Scientist: The surface our nanobody covers is a patch of helices and loops on a DUF1878 domain-containing protein from Bacillaceae.

The target sequence is: MNTLETQEERIDRLELYVHLLRQLVIDQEEYSLWDWAMVNQLNNQQLHSIQQILKNSVLCLMNDELKTIPFEEVSRDLKEVLKTADCPNDDDAVKLLLNKAVKMTPYRRLQYYLD

The starting binder sequence is: EVQLVESGGGLVQPGGSLTLSCAASGSSFSFDIMAWYRQAPGKKRELVAEILVNGGSDYMDSVKGRFTISRDNAKNSVYLQMNSLRAEDTAVYYCAAANFGSPGANFQHWGQGTLVTVSS

Computed backbone of the complex, before any changes:
Amino acid sequence: MNTLETQEERIDRLELYVHLLRQLVIDQEEYSLWDWAMVNQLNNQQLHSIQQILKNSVLCLMNDELKTIPFEEVSRDLKEVLKTADCPNDDDAVKLLLNKAVKMTPYRRLQYYLD
Amino acid sequence: EVQLVESGGGLVQPGGSLTLSCAASGSSFSFDIMAWYRQAPGKKRELVAEILVNGGSDYMDSVKGRFTISRDNAKNSVYLQMNSLRAEDTAVYYCAAANFGSPGANFQHWGQGTLVTVSS
């Protein structure tokens, strides 16, 4: 740790390191949602909420005994989280989020909402 | 430390059946996803079947109707019932486990593999 830098200088250095580390990711498709989260500066609670919405949707899609959650409901829930962040929260933003998620293996079945 | 241990592989004739088992140890909770992968010599590892914590499952096309994946959440175990085996099913079969929150969406834990040989 460099104790001679100011706190603002430390934040600037750490933001540079995050940017450089993003460029080192070789398989960007398997990290697509995480990269999107970093680009949109989501905090831990916001990202956790999005993951729970997506997880629940996958669980319902894959289990015949459960009712598939309608796209309108998934979209509304995602928009409510995005509204708490300083990022886009319209229909295009939801579609972009879902397009990033489906590239990741656990979420690939969310393609159902994009077809 | 989570460890996955496969068993049930062996030599079987075409048309035969095998049941693969995989037990996870070192975890106090069920994984969101458990799966079977296979790798034949000179080929890439491919997903065979997967099963979610709620029982939802999916299969690669070439095994649909022949293979059945199941899990026992209380035992942290996953099973693969393989029927109507064909020569092209010959491979090392790997058990895998992950949670939705895992970075990169890849399976985080892998077993050492069990060999299945389908030959006359």
């Amino acid at each position: 740790m460099n104790t001679l830098e100011t706190q603002e200088e430390r934040i600037d250095r750490l933001e540079l390191y995050v940017h450089l580390l993003r460029q080192l990711v070789i398989d960007q498709e398997e990290y697509s949602l995480w990269d999107w989260a970093m680009v949109n500066q989501l905090n831990n609670q916001q990202l956790h909420s999005i993951q729970q919405i997506l997880k629940n949707s996958v669980l319902c899609l894959m289990n015949d005994e459960l009712k598939t959650i309608p796209f309108e409901e998934v979209s509304r829930d995602l928009k409510e989280v995005l509204k708490t962040a300083d990022c886009p929260n319209d229909d295009d933003a939801v579609k972009l989020l879902l397009n990033k998620a489906v590239k990741m293996t656990p979420y690939r079945r969310l393609q159902y909402y994009l077809d | 430390e989570v460890q996955l241990v496969e068993s049930g592989g062996g030599l079987v004739q075409p048309g035969g059946s095998l049941t693969l088992s995989c037990a996870a140890s070192g975890s106090s909770f069920s994984f969101d996803i458990m799966a079977w992968y296979r790798q034949a010599p000179g080929k890439k590892r491919e997903l065979v079947a997967e099963i979610l914590v709620n029982g939802g499952s999916d299969y690669m096309d070439s095994v649909k109707g022949r293979f059945t994946i199941s899990r026992d959440n209380a035992k942290n175990s996953v099973y693969l019932q393989m029927n109507s085996l064909r020569a092209e099913d010959t491979a090392v079969y790997y058990c895998a486990a992950a949670n939705f929150g895992s970075p990169g969406a890849n399976f985080q834990h892998w077993g050492q593999g069990t060999l299945v040989t389908v030959s006359s």

Numbering runs sequentially along each chain, not by an antibody scheme. How do the two meet?

Colleague: None of these binders has been made or assayed, so every structure and outcome is a prediction. The binder's Phe100, in CDR3, rests against target Lys55, Val58, Pro106 and Tyr107. In CDR1, Ile33 touches target Pro106, and Asp32 forms a salt bridge with target Lys55. In CDR2, Leu52 covers target Val58, Leu59 and Met62, Asn54 makes hydrogen bonds nearby, and Glu50 and Asp58 pair with target Arg108 and Arg109, respectively. Each design mutates the best binder so far, the template.

Scientist: Can I order p.Ser57Thr, p.Gly101Asp and p.Phe107Tyr together without worrying about losing binding?

Colleague: Yes, binding is predicted to hold steady. Binder Thr57 gains a backbone hydrogen bond with target Met62, binder Tyr107 meets target Thr105, and the binder's Phe100 backbone bonds to target Tyr107. Binder Asp101 only grazes the surface. These additions bring no clear benefit, so the template stays.

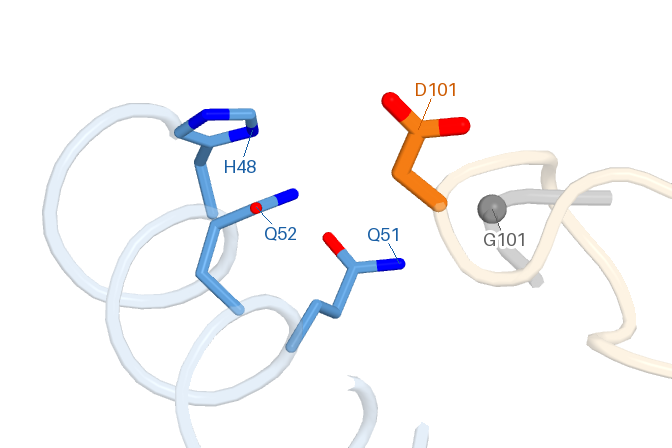
Mutation p.Gly101Asp near target His48, Gln51 and Gln52, with the old residue gray, the new orange and the target's blue. These views use one predicted model apiece and draw its polar contacts as dashes; the text goes by what most predictions agree on, which may be fewer bonds.

Scientist: What's the verdict on p.Phe100Tyr, p.Gly101Leu and p.Pro103Ala?

Colleague: Unfavourable, with weaker predicted binding and no reliable placement on the target. Binder Gly101 and Pro103 make little contact in the template, whereas Phe100 occupies a largely nonpolar site. An added hydroxyl may suit that site poorly, though the other mutations could also reshape CDR3.

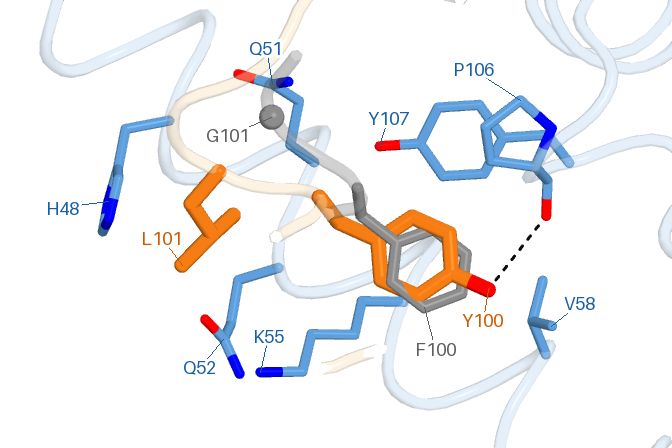
Mutations p.Phe100Tyr and p.Gly101Leu near target Gln51, Lys55, Val58 and Tyr107.

Scientist: I only have budget for designs that improve binding. Does p.Asp58Glu with p.Gly101Arg and p.Ser102Tyr qualify?

Colleague: It doesn't; predicted binding falls sharply, and the new contacts are uncertain. Glutamate keeps the charge of binder Asp58, but its extra length might misalign the salt bridge to target Arg109. CDR3 must also accommodate two much larger residues.

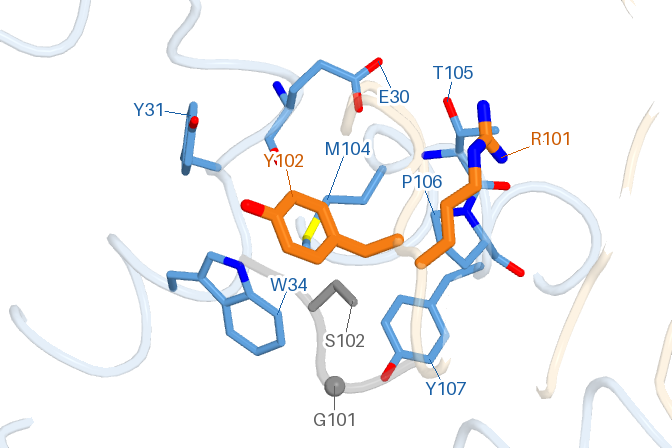
Mutations p.Ser102Tyr and p.Gly101Arg, overlaid near target Glu30, Trp34 and Pro106.

Scientist: Is the design with p.Ser57Val, p.Phe100Tyr and p.Asn106Arg predicted to bind more strongly?

Colleague: No, it is predicted to bind far more weakly, with no dependable pose. Binder Ser57 and Asn106 only brush the target in the template, so altering the well-packed Phe100 ring is again a plausible cause.

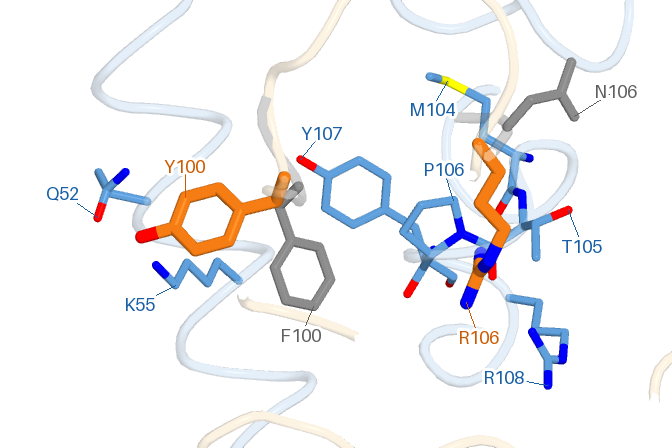
Mutations p.Phe100Tyr and p.Asn106Arg, overlaid near target Lys55, Pro106 and Tyr107.

Scientist: Would p.Asn54Met, p.Gly56Ser and p.Ser102Gln leave it binding any differently from the template?

Colleague: Yes, much more weakly in the prediction, and its position is unresolved. Binder Asn54 hydrogen-bonds through its side chain to the backbone of target Leu59, and through its backbone to target Asn63. Methionine lacks the amide for the first bond, which may contribute.

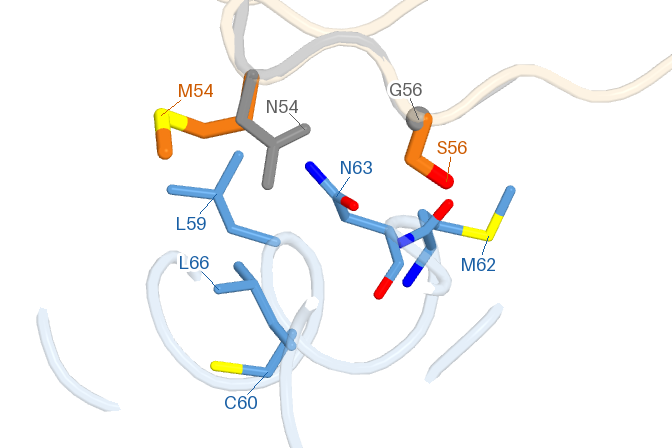
Mutations p.Asn54Met and p.Gly56Ser, overlaid near target Leu59, Met62 and Asn63.

Scientist: Can I order p.Asp32Tyr, p.Asn54Lys and p.Asn106Ala without risking binding?

Colleague: No, binding is expected to drop steeply. There is no trustworthy pose, but the binder gives up both the acid that pairs with target Lys55 and the amide that bonds to target Leu59. Either loss could matter.

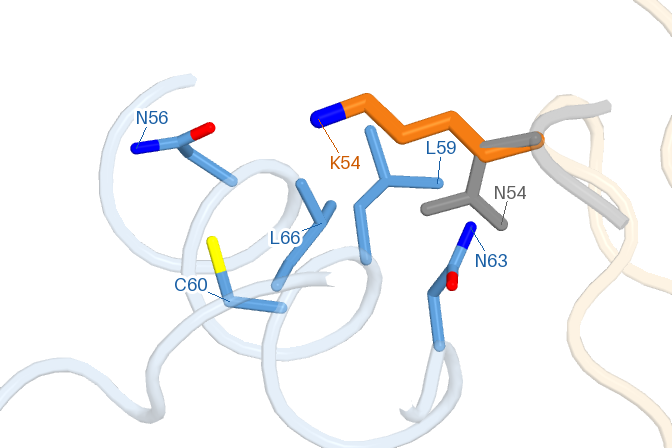
Mutation p.Asn54Lys, overlaid near target Asn56, Leu59 and Asn63.

Scientist: What's the verdict on p.Gly56Ile, p.Phe100Ser and p.Gly104Gln?

Colleague: Very unfavourable, with far weaker predicted binding and no settled arrangement. Small, polar serine probably cannot cover target Val58 and Pro106 as phenylalanine does. Replacing two glycines may also restrict how the binder's loops bend.

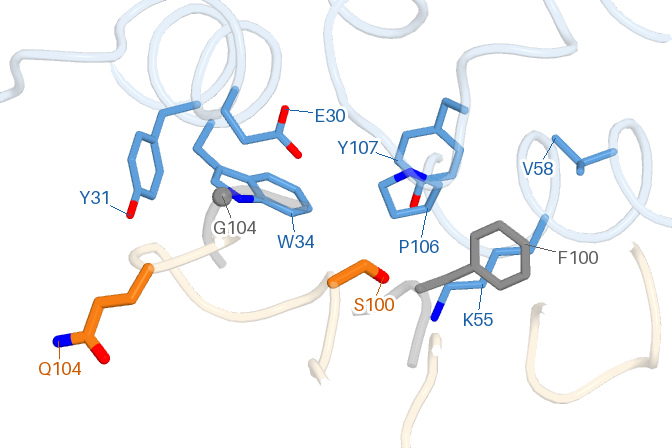
Mutations p.Phe100Ser and p.Gly104Gln near target Trp34, Val58 and Pro106.

Scientist: Does p.Glu50Gln with p.Gly104Lys and p.Ala105Phe qualify for my budget?

Colleague: It doesn't; computed binding goes down. Glutamine keeps roughly the shape of binder Glu50 but lacks the charge for its salt bridge to target Arg108. That is a possible cause, though the pose is uncertain and CDR3 gains two bulky residues too.

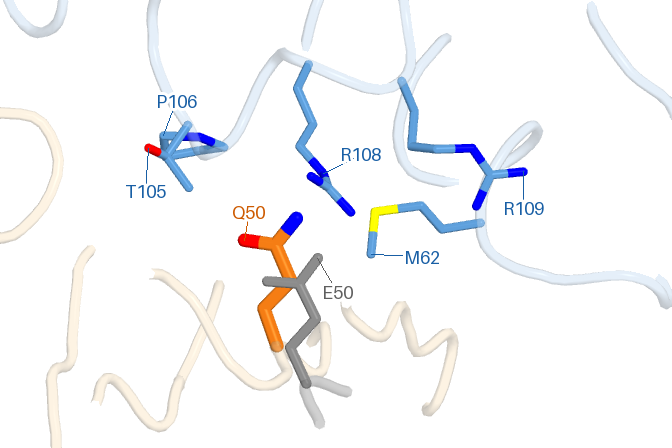
Mutation p.Glu50Gln near target Arg108 and Arg109.

Scientist: Is the design with p.Leu52Phe, p.Phe100Val and p.Asn106Trp predicted to bind more strongly?

Colleague: No, modelled binding is much weaker, with no clear placement. Binder Leu52 and Phe100 both touch target Val58 in the template. Enlarging one and shrinking the other keeps them hydrophobic but may spoil their fit.

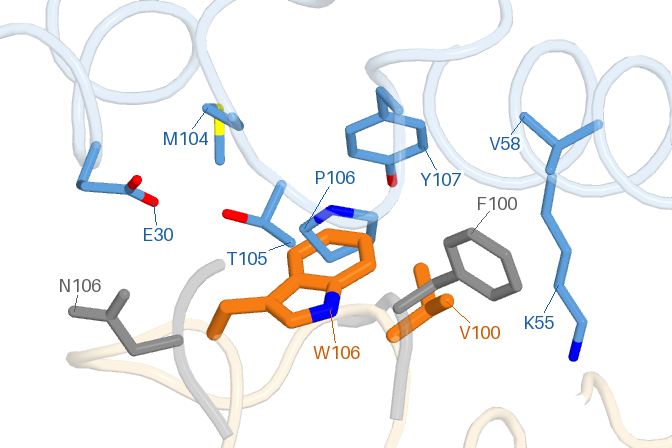
Mutations p.Phe100Val and p.Asn106Trp, overlaid near target Glu30, Val58 and Pro106.

Scientist: Would p.Asp32Gly, p.Phe100Arg and p.Asn106Thr change binding relative to the template?

Colleague: Yes, it is predicted to be far weaker. The new geometry is unknown, but target Lys55 loses its acidic partner, and the binder's ring beside it gives way to a positive charge. Repulsion could compound the lost packing.

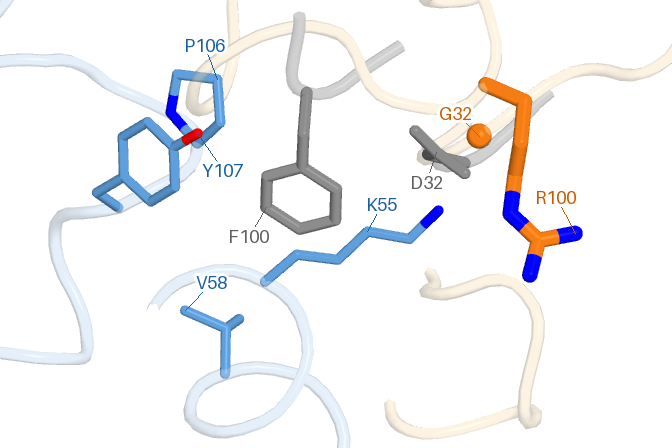
Mutations p.Phe100Arg and p.Asp32Gly, overlaid near target Lys55, Val58 and Tyr107.

Scientist: Can I order p.Phe100Ile, p.Ala105Val and p.Asn106Lys without losing binding?

Colleague: No, a large drop is predicted, and no convincing pose emerges. Isoleucine is nonpolar, but its branched shape may not replace a flat ring against target Pro106 and Tyr107. The accompanying mutations keep that an inference.

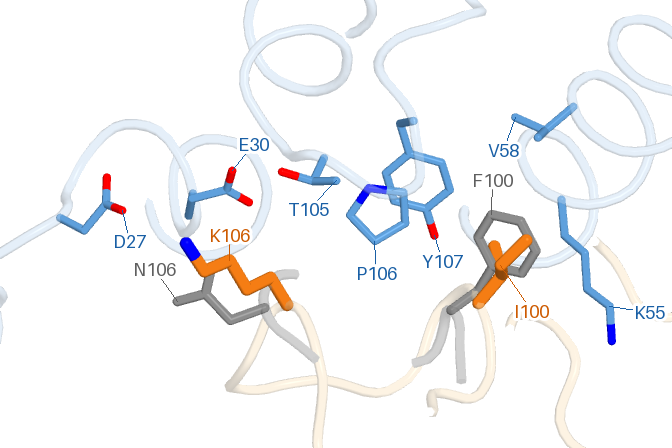
Mutations p.Phe100Ile and p.Asn106Lys near target Glu30, Pro106 and Tyr107.

Scientist: What's the verdict on p.Asp32Ser, p.Gly101Tyr and p.Ala105Lys?

Colleague: Unfavourable, with much weaker computed binding and undetermined contacts. Neutral serine cannot keep the salt bridge to target Lys55, and two large side chains may disturb a stretch of CDR3 that hardly contacts the target in the template.

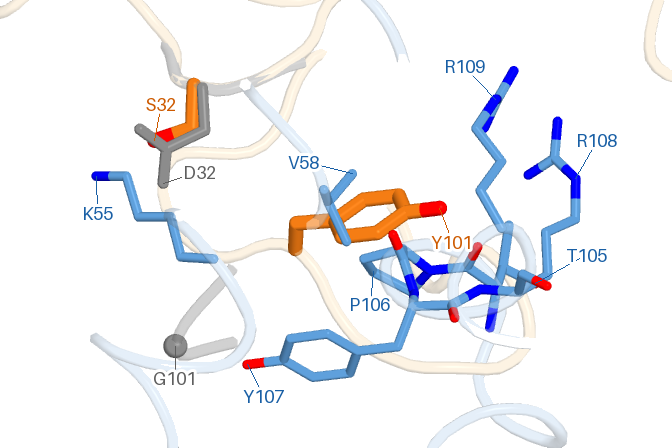
Mutations p.Gly101Tyr and p.Asp32Ser, overlaid near target Lys55, Pro106 and Arg108.

Scientist: If I'm paying only for improvements, does p.Ile33Arg with p.Glu50Tyr and p.Ser102Asp qualify?

Colleague: It doesn't; predicted binding falls a long way, without a reliable pose. The binder loses the acid facing target Arg108, while its nonpolar contact with target Pro106 becomes positively charged. Both changes seem ill suited to a target stretch carrying two arginines.

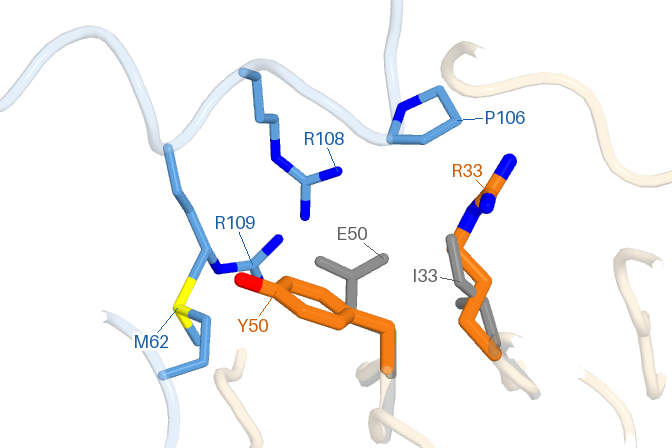
Mutations p.Glu50Tyr and p.Ile33Arg, overlaid near target Pro106, Arg108 and Arg109.

Scientist: Is the design with p.Ser57Thr, p.Gly104Ala and p.Ala105Pro predicted to bind more strongly?

Colleague: No, predicted binding is comparable. Binder Pro105 settles against target Glu30, Tyr31, Trp34 and Met104, where alanine has no lasting contact, and the binder's Pro103 backbone bonds to target Trp34. The contacts don't explain the lack of gain. The starting design remains the template.

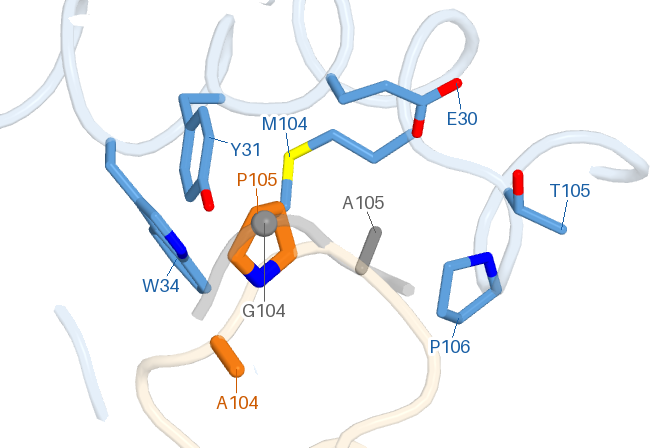
Mutations p.Ala105Pro and p.Gly104Ala near target Glu30, Tyr31, Trp34 and Met104.

Scientist: Would p.Ser57Thr, p.Ala98Leu and p.Ala105Pro leave it binding any differently?

Colleague: Yes, more strongly in the prediction, so all three enter the template. In CDR3, Leu98 reaches target Pro106, which the shorter alanine does not. Binder Thr57 only skims target Met62, and binder Pro105 has no consistent contact here. Elsewhere, the binder gains backbone hydrogen bonds to target Tyr107 and Gln52 and packing against target Lys55, while its Leu52 loses touch with target Val58. Leucine's added nonpolar contact is a tempting explanation, but the previous design also differs at binder position 104, so it isn't isolated.

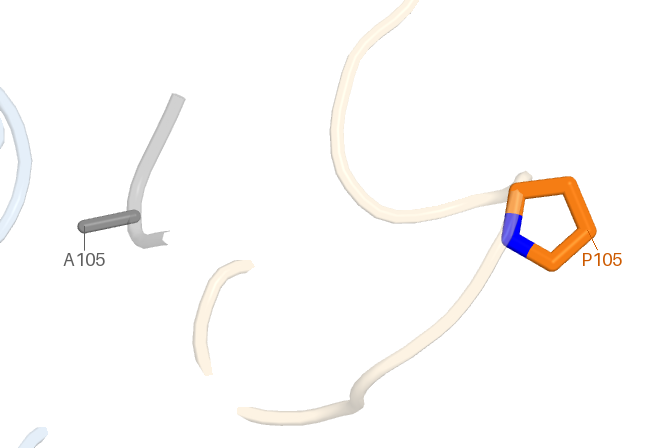
Mutation p.Ala105Pro, with the old binder overlaid on the new pose and no target residue close enough to draw.

Scientist: Can I order p.Ser30Ile, p.Ser102Asp and p.Pro103Phe on this template without losing binding?

Colleague: No, binding is expected to drop. In this template, the binder's Ser102 backbone bonds to target Gln51, which aspartate only grazes. Binder Pro103 touches target Leu47, His48 and Gln51, while phenylalanine keeps only the first. The bond to target Gln52 also goes, as does binder Phe107's packing against target Met104 and Tyr107. Position 30 in CDR1 has no stable contact either way, so a poorer CDR3 fit seems likely.

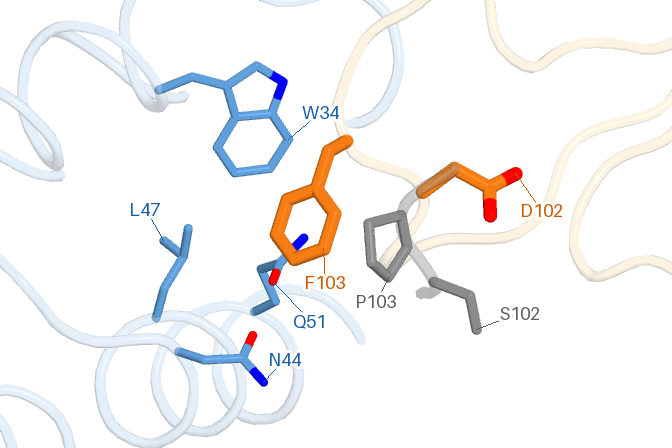
Mutations p.Pro103Phe and p.Ser102Asp, overlaid near target Trp34, Leu47 and Gln51.

Scientist: What's the verdict on p.Gly101Asp, p.Pro103Phe and p.Gly104Ser?

Colleague: Favourable: predicted binding improves, and this becomes the template. Binder Phe103 keeps proline's contacts with target Leu47, His48 and Gln51, and adds packing and a backbone hydrogen bond with target Trp34. Binder Asp101 and Ser104 touch only lightly. The binder gains packing against target Glu30, Val58 and Met62, but loses backbone bonds to target Gln52 and Tyr107, some packing against target Lys55, and a salt bridge from its Asp58 to target Arg108. A broad ring plausibly suits this partly aromatic patch, but the previous design has it too, so any benefit seems to depend on its neighbours.

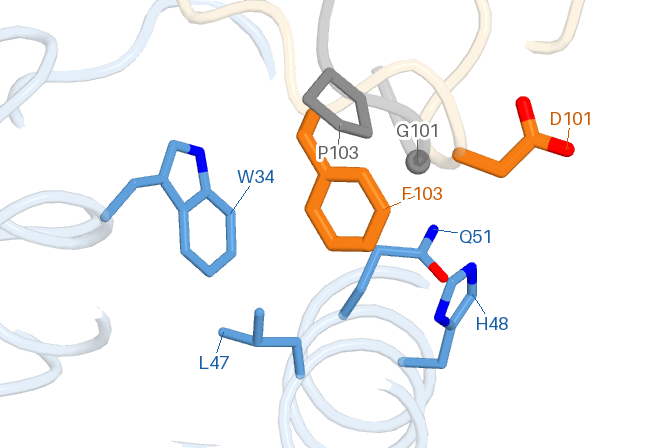
Mutations p.Pro103Phe and p.Gly101Asp, overlaid near target Trp34, Leu47, His48 and Gln51.

Scientist: Does p.Asn54Tyr with p.Phe100Tyr and p.Phe107His qualify for my budget?

Colleague: It doesn't; modelled binding falls sharply, and the pose is unresolved. Three binder contacts change together: Asn54 loses its amide, Phe100 gains a hydroxyl, and Phe107, which lies against target Thr105, becomes smaller and more polar. Any could contribute.

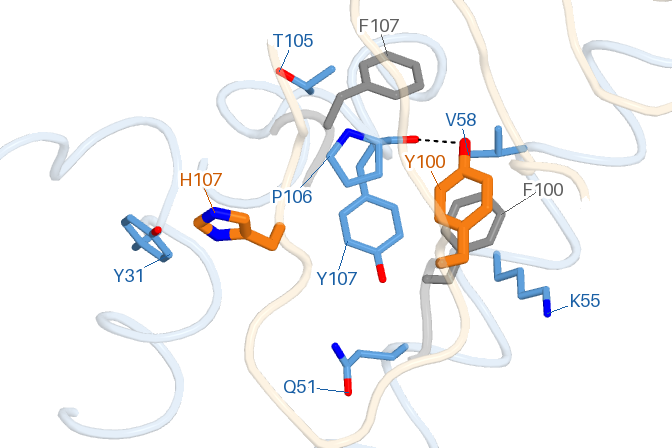
Mutations p.Phe100Tyr and p.Phe107His near target Lys55, Val58, Thr105 and Tyr107.

Scientist: Is the design with p.Gly56Tyr, p.Asp58Ser and p.Pro105Tyr predicted to bind more strongly?

Colleague: No, predicted binding is far weaker, with no dependable placement. Serine forfeits the salt bridge to target Arg109. In the template, binder Pro105 nestles against target Glu30, Tyr31 and Met104, and its backbone bonds to target Thr105. Replacing that rigid residue may unsettle CDR3, while tyrosine at position 56 could crowd CDR2.

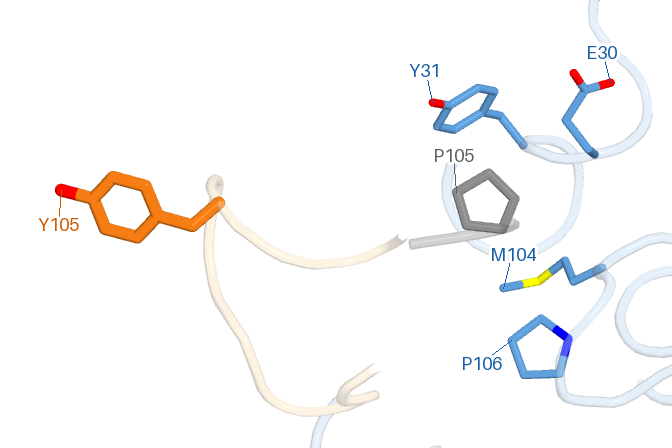
Mutation p.Pro105Tyr, overlaid near target Glu30, Tyr31 and Met104.

Scientist: Which design comes out best overall?

Colleague: The one carrying p.Ser57Thr, p.Ala98Leu, p.Gly101Asp, p.Pro103Phe, p.Gly104Ser and p.Ala105Pro. It is predicted to bind far better than the start, with a confidently modelled interface.

Its sequence is: EVQLVESGGGLVQPGGSLTLSCAASGSSFSFDIMAWYRQAPGKKRELVAEILVNGGTDYMDSVKGRFTISRDNAKNSVYLQMNSLRAEDTAVYYCAALNFDSFSPNFQHWGQGTLVTVSS

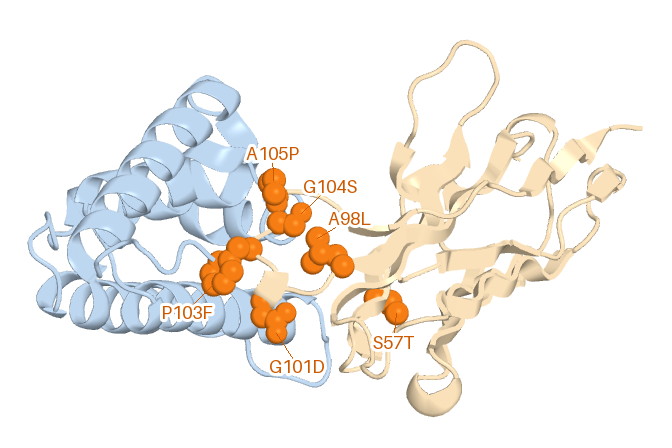
The whole final complex, with the target pale blue, the binder pale orange and side chains that differ from the start as orange spheres.

Scientist: So what does this target want from a binder?

Colleague: The predictions favour a closely fitted nonpolar centre: binder Phe100 against target Val58, Pro106 and Tyr107, supported by the binder's aliphatic Ile33, Leu52 and Leu98. Around it, they favour acids at binder positions 32, 50 and 58, facing target Lys55, Arg108 and Arg109, and binder Asn54's amide at the backbone of target Leu59. In the best design's CDR3, Phe103 covers the patch around target Trp34, while the binder's Pro105, Asn106 and Phe107 engage target Thr105 through hydrogen bonds and packing.

They disfavour replacing binder Phe100, even with tyrosine, replacing binder Asn54, or removing those acids. Every design with such a change fares worse, although each carries other mutations, so the case is firmer for keeping this arrangement as a whole than for any single residue.